A methionine in a loop, flanked by an isoleucine and a proline, marked the centre of this site on a putative DNA-binding protein of the MmcQ/YjbR family from Butyricimonas faecihominis. To one side of that hydrophobic patch lay an acidic loop, and to the other a helix near the N-terminus. The binder was an antibody Fv, numbered here sequentially along each chain. Every structure was computed, as was every verdict on whether an edit strengthened, weakened or preserved binding; nothing was measured.

Target sequence: MDIVELRELCLSFPHTTEEFPFDETTLVFKVFNKMFCCTDIMPFEWIAVKCDPDWAIELREKYPEITSAYHFNKKYWNGINMHGTLSDKFIEELIEHSYREVIQKLPKSFVKENFPEFSLTESNRGK

Starting Fv: VH: EVKLVESGGDLVKPGGSLKLSCAASGFTISKLVMSWVRQTPDKRLEWVATITAKNDLTYYPDSVKGRFTISRDNAKNTLYLQIDSLKSEDTAIYFCARLLPLQGFAYWGQGTSVTVSS VL: DIVMTQSPATLSVTPGDRVSLSCRASQTLSDLLHWYQQKSHESPRLLIKFASELESGIPSRFSGSGSGSDFTLSINSVEPEDVGVYYCQNDVFKPFTFGGGTKLEIK

Predicted complex (target, then binder):
Amino acid sequence: MDIVELRELCLSFPHTTEEFPFDETTLVFKVFNKMFCCTDIMPFEWIAVKCDPDWAIELREKYPEITSAYHFNKKYWNGINMHGTLSDKFIEELIEHSYREVIQKLPKSFVKENFPEFSLTESNRGK
Amino acid sequence: EVKLVESGGDLVKPGGSLKLSCAASGFTISKLVMSWVRQTPDKRLEWVATITAKNDLTYYPDSVKGRFTISRDNAKNTLYLQIDSLKSEDTAIYFCARLLPLQGFAYWGQGTSVTVSS
Amino acid sequence: DIVMTQSPATLSVTPGDRVSLSCRASQTLSDLLHWYQQKSHESPRLLIKFASELESGIPSRFSGSGSGSDFTLSINSVEPEDVGVYYCQNDVFKPFTFGGGTKLEIK
């Protein structure tokens, strides 16, 4: 998965925006102004994604490509090496998980009103 | 006034070296992604170097890699391009430019001329 | 490297004409394609980013369209000050490459 594919996937999620809030090379994807994916675009080597805290520990133990996210809260954030052996499909799953983790922290009525299909059903993959 | 001013272009022989400078005024380059882009006599544009703000990582196309070195002096607010082992195909106008990620080369200097001729 | 092919090489027009300049990439760029204008004895200037977004201060007679590998720059009523060379540029970073340019002239 390259930066173009990452960008297309993240922007395919409802209510998602992109910006460079920290510096000129750190790209951040947000849903309702809440970050769910962060990466450097130059060079493109890693992504940081939010994760369920118990699963985050399991993933870091099982996969050498998955570590605590540098500069993020290590309880909730994993770093994923994009040049390892993880499949694009699995990386997409981890990104979708991050998006769902972020929207799950919103009030239930707000989620039901603004995310009726995506947040309550199986993931809707970008092209 | 925001300004980028290149200097150091000259007539040189093949195998020679030059150091180009780009002085910035009206803004600070220390936290910016800065690049060099050249225009050859046939009017083609070629990207030749980029330096990132984060960790001062440097990038070059294969045509100049190992011969060109981009650097900056933050105290002088100045970008540099060291160009070594010059070839006739390096004859061009060299522009410094500010790269905005995913948004292209948003601001350009006036250029400095390099001619490589025996 | 991604090859950027621009056509026509030269376009001679009368003020007020509507014109279109073509740019084709050797692989898909999504919308990571930018347009520049270079007037005689000047540096390039960014006109359009992301294939279709006008840069601040650029006249509304300029517009961009396309996605993937085929892109168009349009000027809906050419003015004499629009004379110059127009370049497209890929921003996918494999590496950054420019098209050969289209020269716009007034008859």

In the starting model, which served as the first lead, heavy-chain Tyr59 and light-chain Phe93 and Phe96 gathered around the target's Met42. Heavy-chain Arg98 and Lys54 formed salt bridges with the target's Glu24 and Asp40, respectively. At the helix, light-chain Asp31 paired with the target's Arg7, and light-chain Ser30 hydrogen-bonded to its Glu8.

The first mutant carried light-chain F93Y, in CDR-L3, where the phenylalanine had rested on the target's Met42. With the current lead as the baseline, predicted affinity stayed about level. The tyrosine left the methionine and hydrogen-bonded to the target's Asp2, so a polar contact probably just compensated for a hydrophobic one. The edit was not kept.

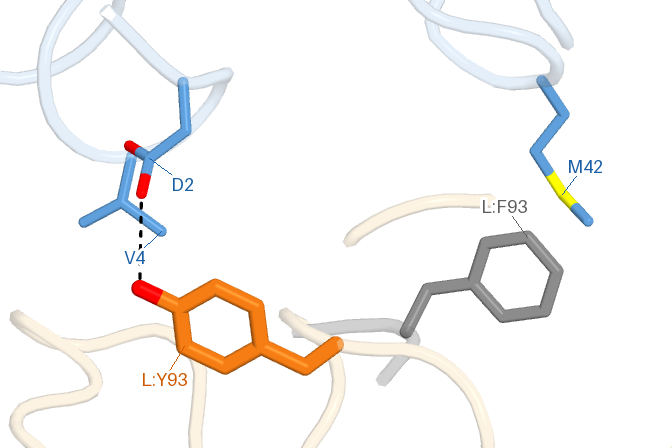
Light-chain F93Y beside the target's Asp2, Val4 and Met42, with the old side chain gray, the new one orange and target residues blue. Throughout, dashed lines are the polar contacts of just the one model drawn; the text follows the consensus of the predictions, so the two can differ.

Heavy-chain L32Y replaced a CDR-H1 leucine that lay against the target's Glu24. In comparison to the current lead, this binder showed no real change in computed affinity. The ring packed on the same glutamate and its hydroxyl found no partner on the target, so the extra bulk apparently added nothing.

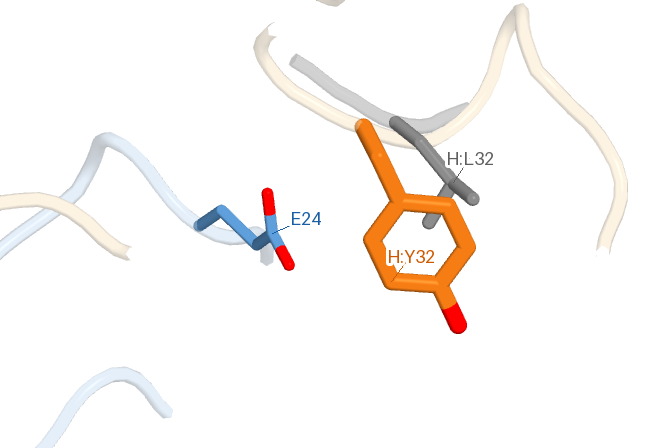
Heavy-chain L32Y with the target's Glu24.

In CDR-H2, heavy-chain T52N altered a threonine that only grazed the target's Met42. Under this variant, the modelled interaction was essentially unaffected. The asparagine packed against and hydrogen-bonded to the target's Thr25, and both it and heavy-chain Tyr59 bonded to the Met42 backbone. Polar groups must shed water to make such bonds, which may be why they brought no net gain.

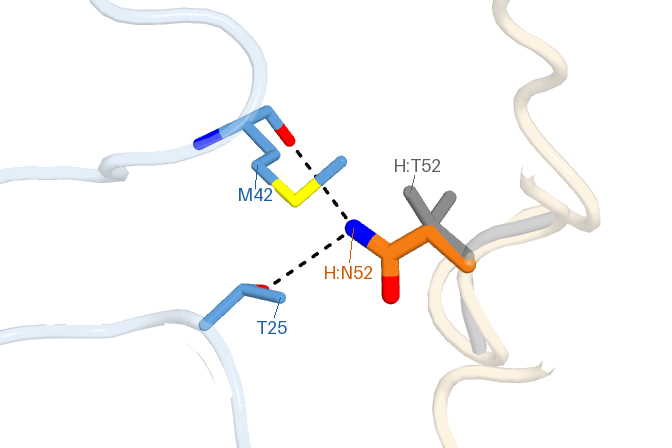
Heavy-chain T52N with the target's Thr25 and Met42.

Heavy-chain V33I lengthened a CDR-H1 residue whose backbone hydrogen-bonded to the target's Glu24. Following the edit, predicted binding was about unaltered. The bond survived, and the isoleucine packed on the target's Glu24 and Thr25. Heavy-chain Thr52 and Leu102 gained packing too, but heavy-chain Leu57 and Pro101 slipped off the target's Pro43 and Ile41. Contact seemed to have been redistributed rather than added.

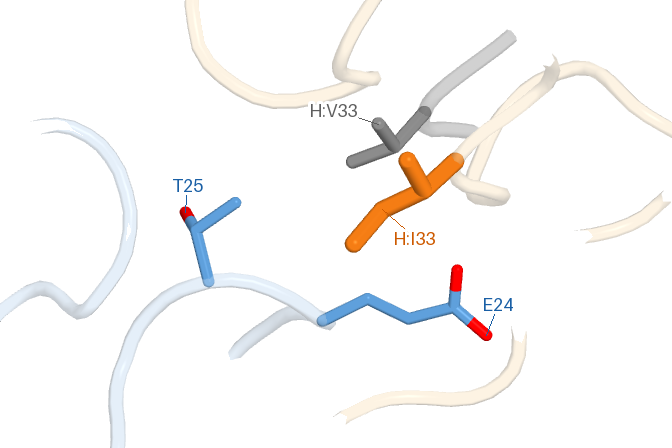
Heavy-chain V33I with the target's Glu24 and Thr25.

Heavy-chain L100K put a positive charge in CDR-H3, where the leucine had scarcely reached the target's Glu24. This mutant was expected to bind much as the current lead did. The lysine made no lasting contact with the target, so being near an acidic residue was evidently not enough to produce a salt bridge.

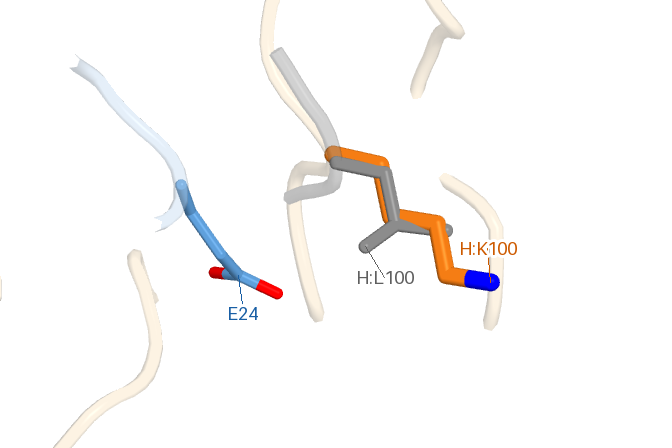
Heavy-chain L100K near the target's Glu24.

The next mutant combined heavy-chain L100V with light-chain F93Y and K94P. The leucine had brushed the target's Glu24, the phenylalanine had packed on its Met42, and the lysine had had no stable partner. With these edits, predicted binding held steady. The valine stayed clear of the target, the tyrosine only skimmed its Ile41, and the proline settled on Met42. One contact with the methionine had plausibly replaced another, and the starting design remained the lead.

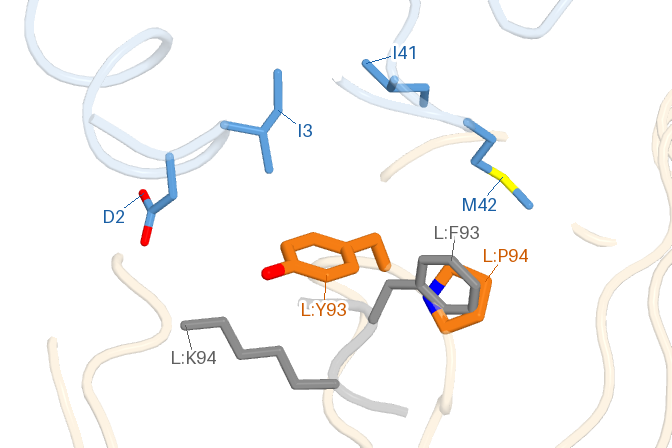
Light-chain F93Y and K94P with the target's Asp2, Ile3, Ile41 and Met42.

Heavy-chain K54N removed the CDR-H2 lysine that formed the salt bridge with the target's Asp40. Against the current lead, computed affinity remained near baseline. The asparagine hydrogen-bonded to and packed on the target's Asp23 instead, while other heavy-chain residues gained contact around Glu24, Thr25 and Met42 and lost it at Ile41 and Pro43. The bridge therefore looked replaceable, at least by another polar contact.

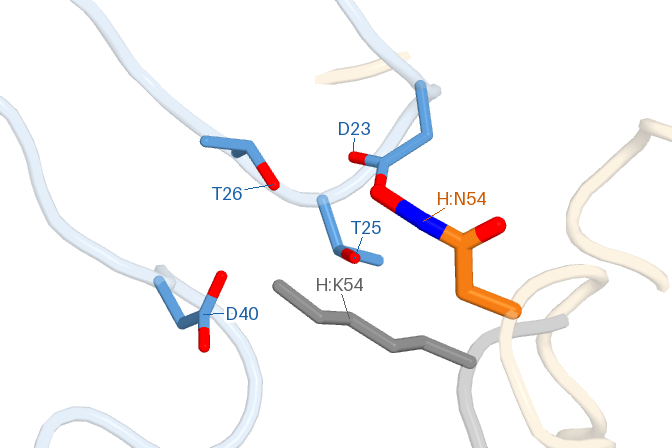
Heavy-chain K54N with the target's Asp23, Thr25, Thr26 and Asp40.

Heavy-chain T52I returned to the threonine at the edge of the target's Met42. Compared with the current lead, the binder showed a gain in predicted affinity, and it became the new lead. The isoleucine packed on the target's Thr25. Heavy-chain Leu102 reached the target's Leu27 and light-chain Phe93 its Pro43, although heavy-chain Leu57 and Pro101 and light-chain Val92 each gave up some packing. Asparagine had also reached Thr25 without benefit, so the likely advantage was a nonpolar side chain that kept threonine's β-branched shape and cost less to bury.

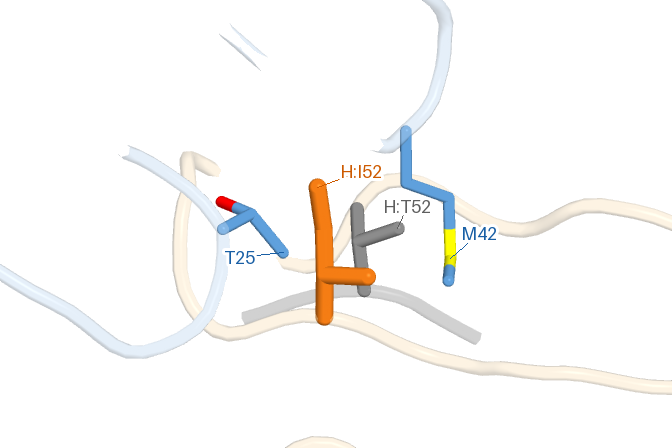
Heavy-chain T52I with the target's Thr25 and Met42.

Heavy-chain Y59V and R98K came together. In the current lead, the CDR-H2 tyrosine covered the target's Met42 and Pro43, and the CDR-H3 arginine paired with its Glu24. Under this variant, the modelled interaction was disfavoured. The lysine preserved the salt bridge, but the valine fell short of the target, and new packing by heavy-chain Ile52 and light-chain Val92 did not make up the difference. Losing the aromatic cover was the likelier cause, though a poorer bridge from lysine could not be excluded.

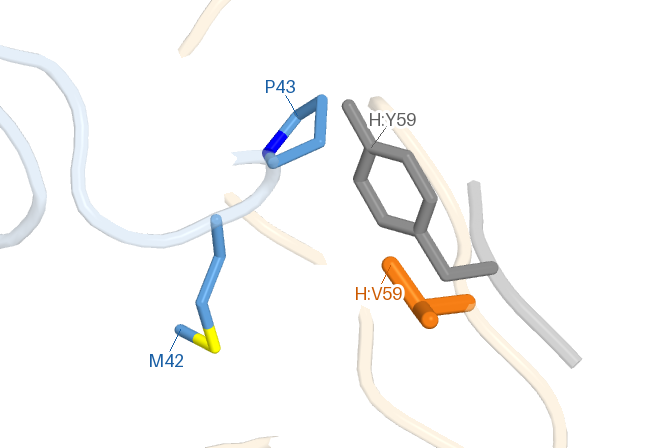
Heavy-chain Y59V with the target's Met42 and Pro43.

Another mutant joined heavy-chain P101L to light-chain F93Y and K94L. In the current lead, the CDR-H3 proline lay on the target's Phe20 and Glu24, the phenylalanine on its Met42 and Pro43, and the lysine now formed a salt bridge with its Asp2. Following these edits, predicted binding was enhanced, and all three were carried forward.

Heavy-chain Leu101 spread over the target's Thr25, Ile41 and Met42, while light-chain Leu94 and heavy-chain Ile52 also closed on Met42. Light-chain Tyr93 hydrogen-bonded to the target's Asp2 and packed on it and on Val4. Heavy-chain Lys54 lost polar contacts with the target's Asp23 and Thr26, and heavy-chain Leu102 left its Leu27. Fuller burial of the hydrophobic patch, with tyrosine taking over at Asp2, was a reasonable explanation, but no single edit could be credited.

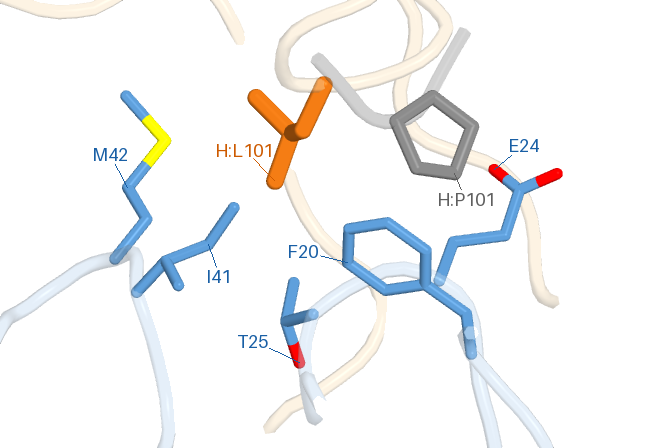
Heavy-chain P101L with the target's Phe20, Glu24, Thr25, Ile41 and Met42.

Heavy-chain I52L and light-chain L94F changed two residues that touched the target's Met42, the isoleucine also touching Thr25. This mutant was expected to bind less tightly than the current lead. Both replacements kept the same partners, so the contacts did not explain the loss. Shifted branching or a bulkier ring may have fitted less well.

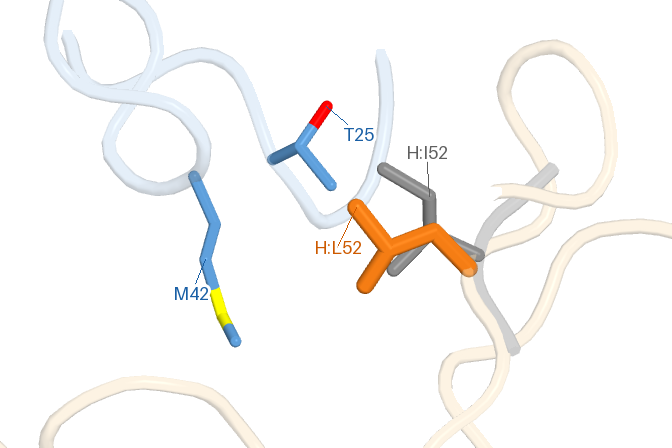
Heavy-chain I52L with the target's Thr25 and Met42.

Heavy-chain K31R, Y59G and L99W touched all three heavy-chain loops. The lysine and leucine had been at the fringe of the target's Glu24, while the tyrosine packed on its Met42. With these edits, predicted binding weakened sharply. The complex could not be modelled reliably, leaving no contacts to interpret. Removing the tyrosine was again a suspect, but the large tryptophan could equally have disturbed CDR-H3.

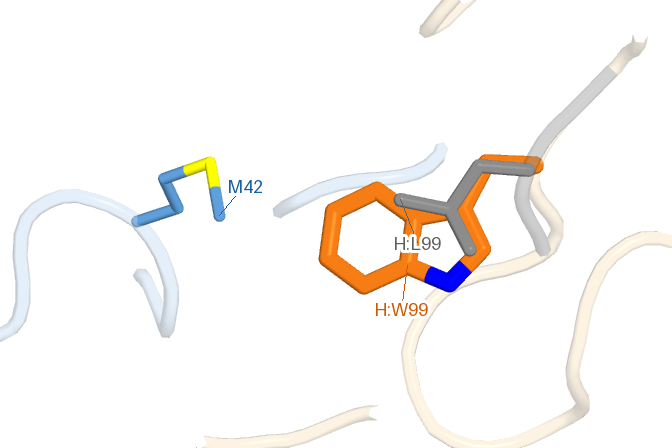
Heavy-chain L99W with the target's Met42.

Light-chain F96Y added a hydroxyl to a CDR-L3 ring that sat on the target's Met42. Taking the current lead as the baseline, computed affinity was about the same, and the edit was set aside. The tyrosine packed on Met42 as before, and heavy-chain Leu102 regained the target's Leu27. The ring seemed to do the work, with the hydroxyl merely tolerated.

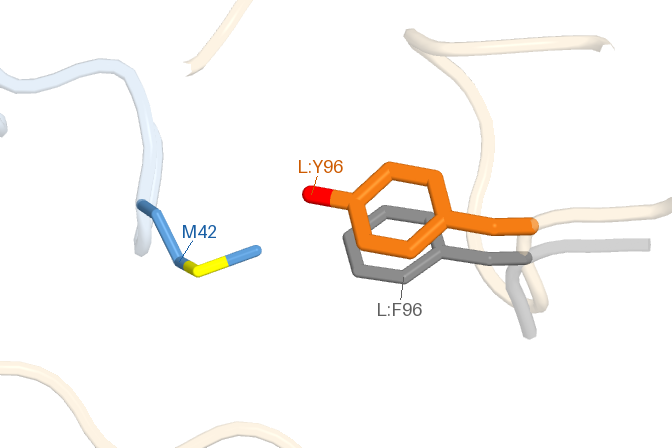
Light-chain F96Y with the target's Met42.

Heavy-chain L57V was then combined with light-chain S30D and L94V. The heavy-chain leucine had only glanced off the target's Pro43, the CDR-L1 serine had hydrogen-bonded to and packed on its Glu8, and the light-chain leucine had lain on its Met42. In comparison to the current lead, this binder showed a large loss of predicted affinity. The aspartate formed a salt bridge with the target's Arg7 but sat close to the like-charged Glu8. Heavy-chain Val57 lost touch with the target, light-chain Val94 hardly reached Met42, and heavy-chain Ile52 came off that methionine. Charge repulsion and thinner packing could both have contributed.

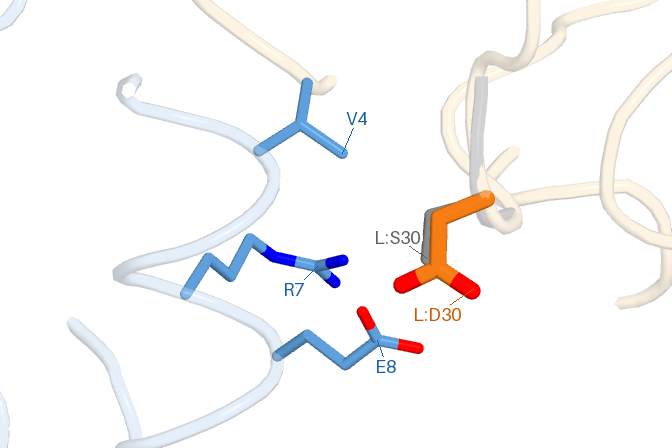
Light-chain S30D with the target's Val4, Arg7 and Glu8.

Heavy-chain L101R and light-chain L32M replaced two leucines, the first lying across the target's Thr25, Ile41 and Met42 and the second, in CDR-L1, against its Arg7. Under this variant, the modelled interaction was strongly disfavoured. The arginine packed on Ile41 and hydrogen-bonded to its backbone but abandoned Thr25 and Met42, whereas the methionine kept Arg7 and added the target's Val4. An unpaired charge on the hydrophobic patch was the more probable culprit, though neither edit was tested alone.

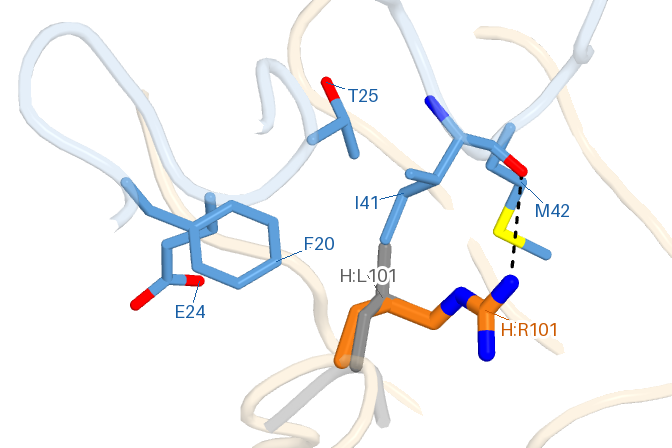
Heavy-chain L101R with the target's Phe20, Glu24, Thr25, Ile41 and Met42.

The same two leucines were changed in a mutant carrying heavy-chain L101I and light-chain L32Y, along with heavy-chain L99M at the margin of the target's Glu24. Following these edits, predicted binding was greatly reduced. The methionine remained marginal, and the isoleucine held the target's Ile41 and Met42 but missed Thr25. The tyrosine packed on the target's Val4 and Arg7 and hydrogen-bonded to the latter. Both mutants at this pair of positions had lost heavy-chain residue 101's contact with Thr25 and enlarged light-chain residue 32, so either a poorer fit in the centre or crowding at the helix might have been responsible.

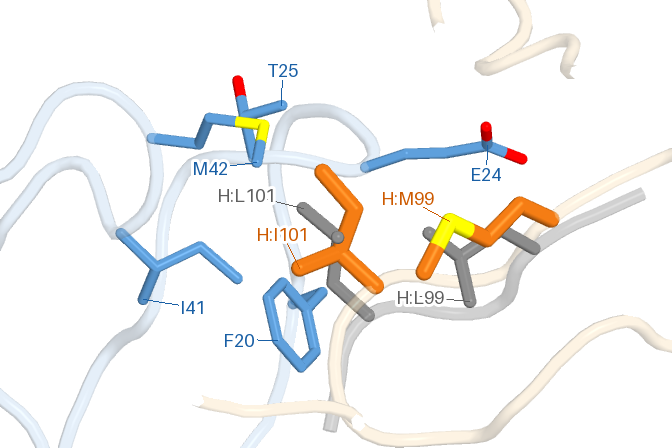
Heavy-chain L101I and L99M with the target's Phe20, Glu24, Thr25, Ile41 and Met42.

Light-chain D91G was paired with light-chain F96Y, both in CDR-L3. The aspartate had made no steady contact with the target, and the phenylalanine had packed on its Met42. This mutant was expected to bind more tightly than the current lead, and both edits were kept. The glycine made no lasting contact either, and the tyrosine stayed on Met42. Since F96Y alone had been neutral on the same lead, the gain pointed to D91G, possibly in concert with the tyrosine. The contacts offered no reason, but glycine may have relaxed the loop or removed an awkward charge near a largely acidic surface.

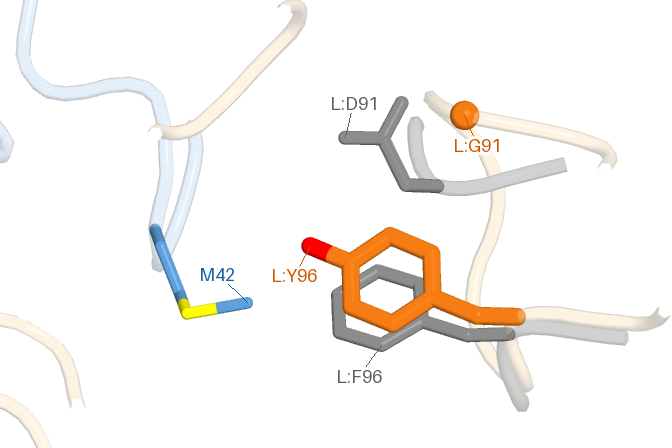
Light-chain F96Y and D91G with the target's Met42.

That mutant was the best overall, with a confidently modelled interface and predicted binding far better than at the start. It carried heavy-chain T52I and P101L and light-chain D91G, F93Y, K94L and F96Y.

Final Fv: VH: EVKLVESGGDLVKPGGSLKLSCAASGFTISKLVMSWVRQTPDKRLEWVATIIAKNDLTYYPDSVKGRFTISRDNAKNTLYLQIDSLKSEDTAIYFCARLLLLQGFAYWGQGTSVTVSS VL: DIVMTQSPATLSVTPGDRVSLSCRASQTLSDLLHWYQQKSHESPRLLIKFASELESGIPSRFSGSGSGSDFTLSINSVEPEDVGVYYCQNGVYLPYTFGGGTKLEIK

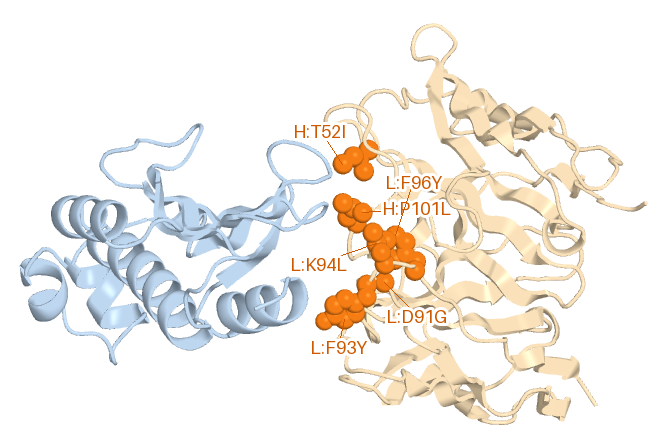
The final complex, with the target pale blue, the binder pale orange and the side chains that differ from the start shown as orange spheres.

For this target, the predictions favoured a close-fitting hydrophobic collar around Met42: isoleucine at heavy-chain 52, leucine at heavy-chain 101 and light-chain 94, and aromatic rings at heavy-chain 59 and light-chain 96. Heavy-chain Leu101 and Leu102 extended that cover over the target's Phe20 and Ile41. Around the rim, the best model held the target's Glu24 with heavy-chain Arg98 and the backbone of heavy-chain Val33, its Asp2 with light-chain Tyr93, its Arg7 with light-chain Asp31 and Leu32, and its Glu8 with a neutral light-chain Ser30. Glycine was preferred to aspartate at light-chain 91, at least alongside light-chain Tyr96.

The changes to avoid, all inferred from combined edits, were shrinking heavy-chain Tyr59, putting a charge on the hydrophobic patch, placing an acid beside the target's Glu8, enlarging light-chain Leu32, and reshaping the aliphatic residues of the collar, even to their isomers. Extra hydrogen bonds alone brought little predicted benefit; the models favoured well-fitted nonpolar packing at the centre, with polar partners kept around it.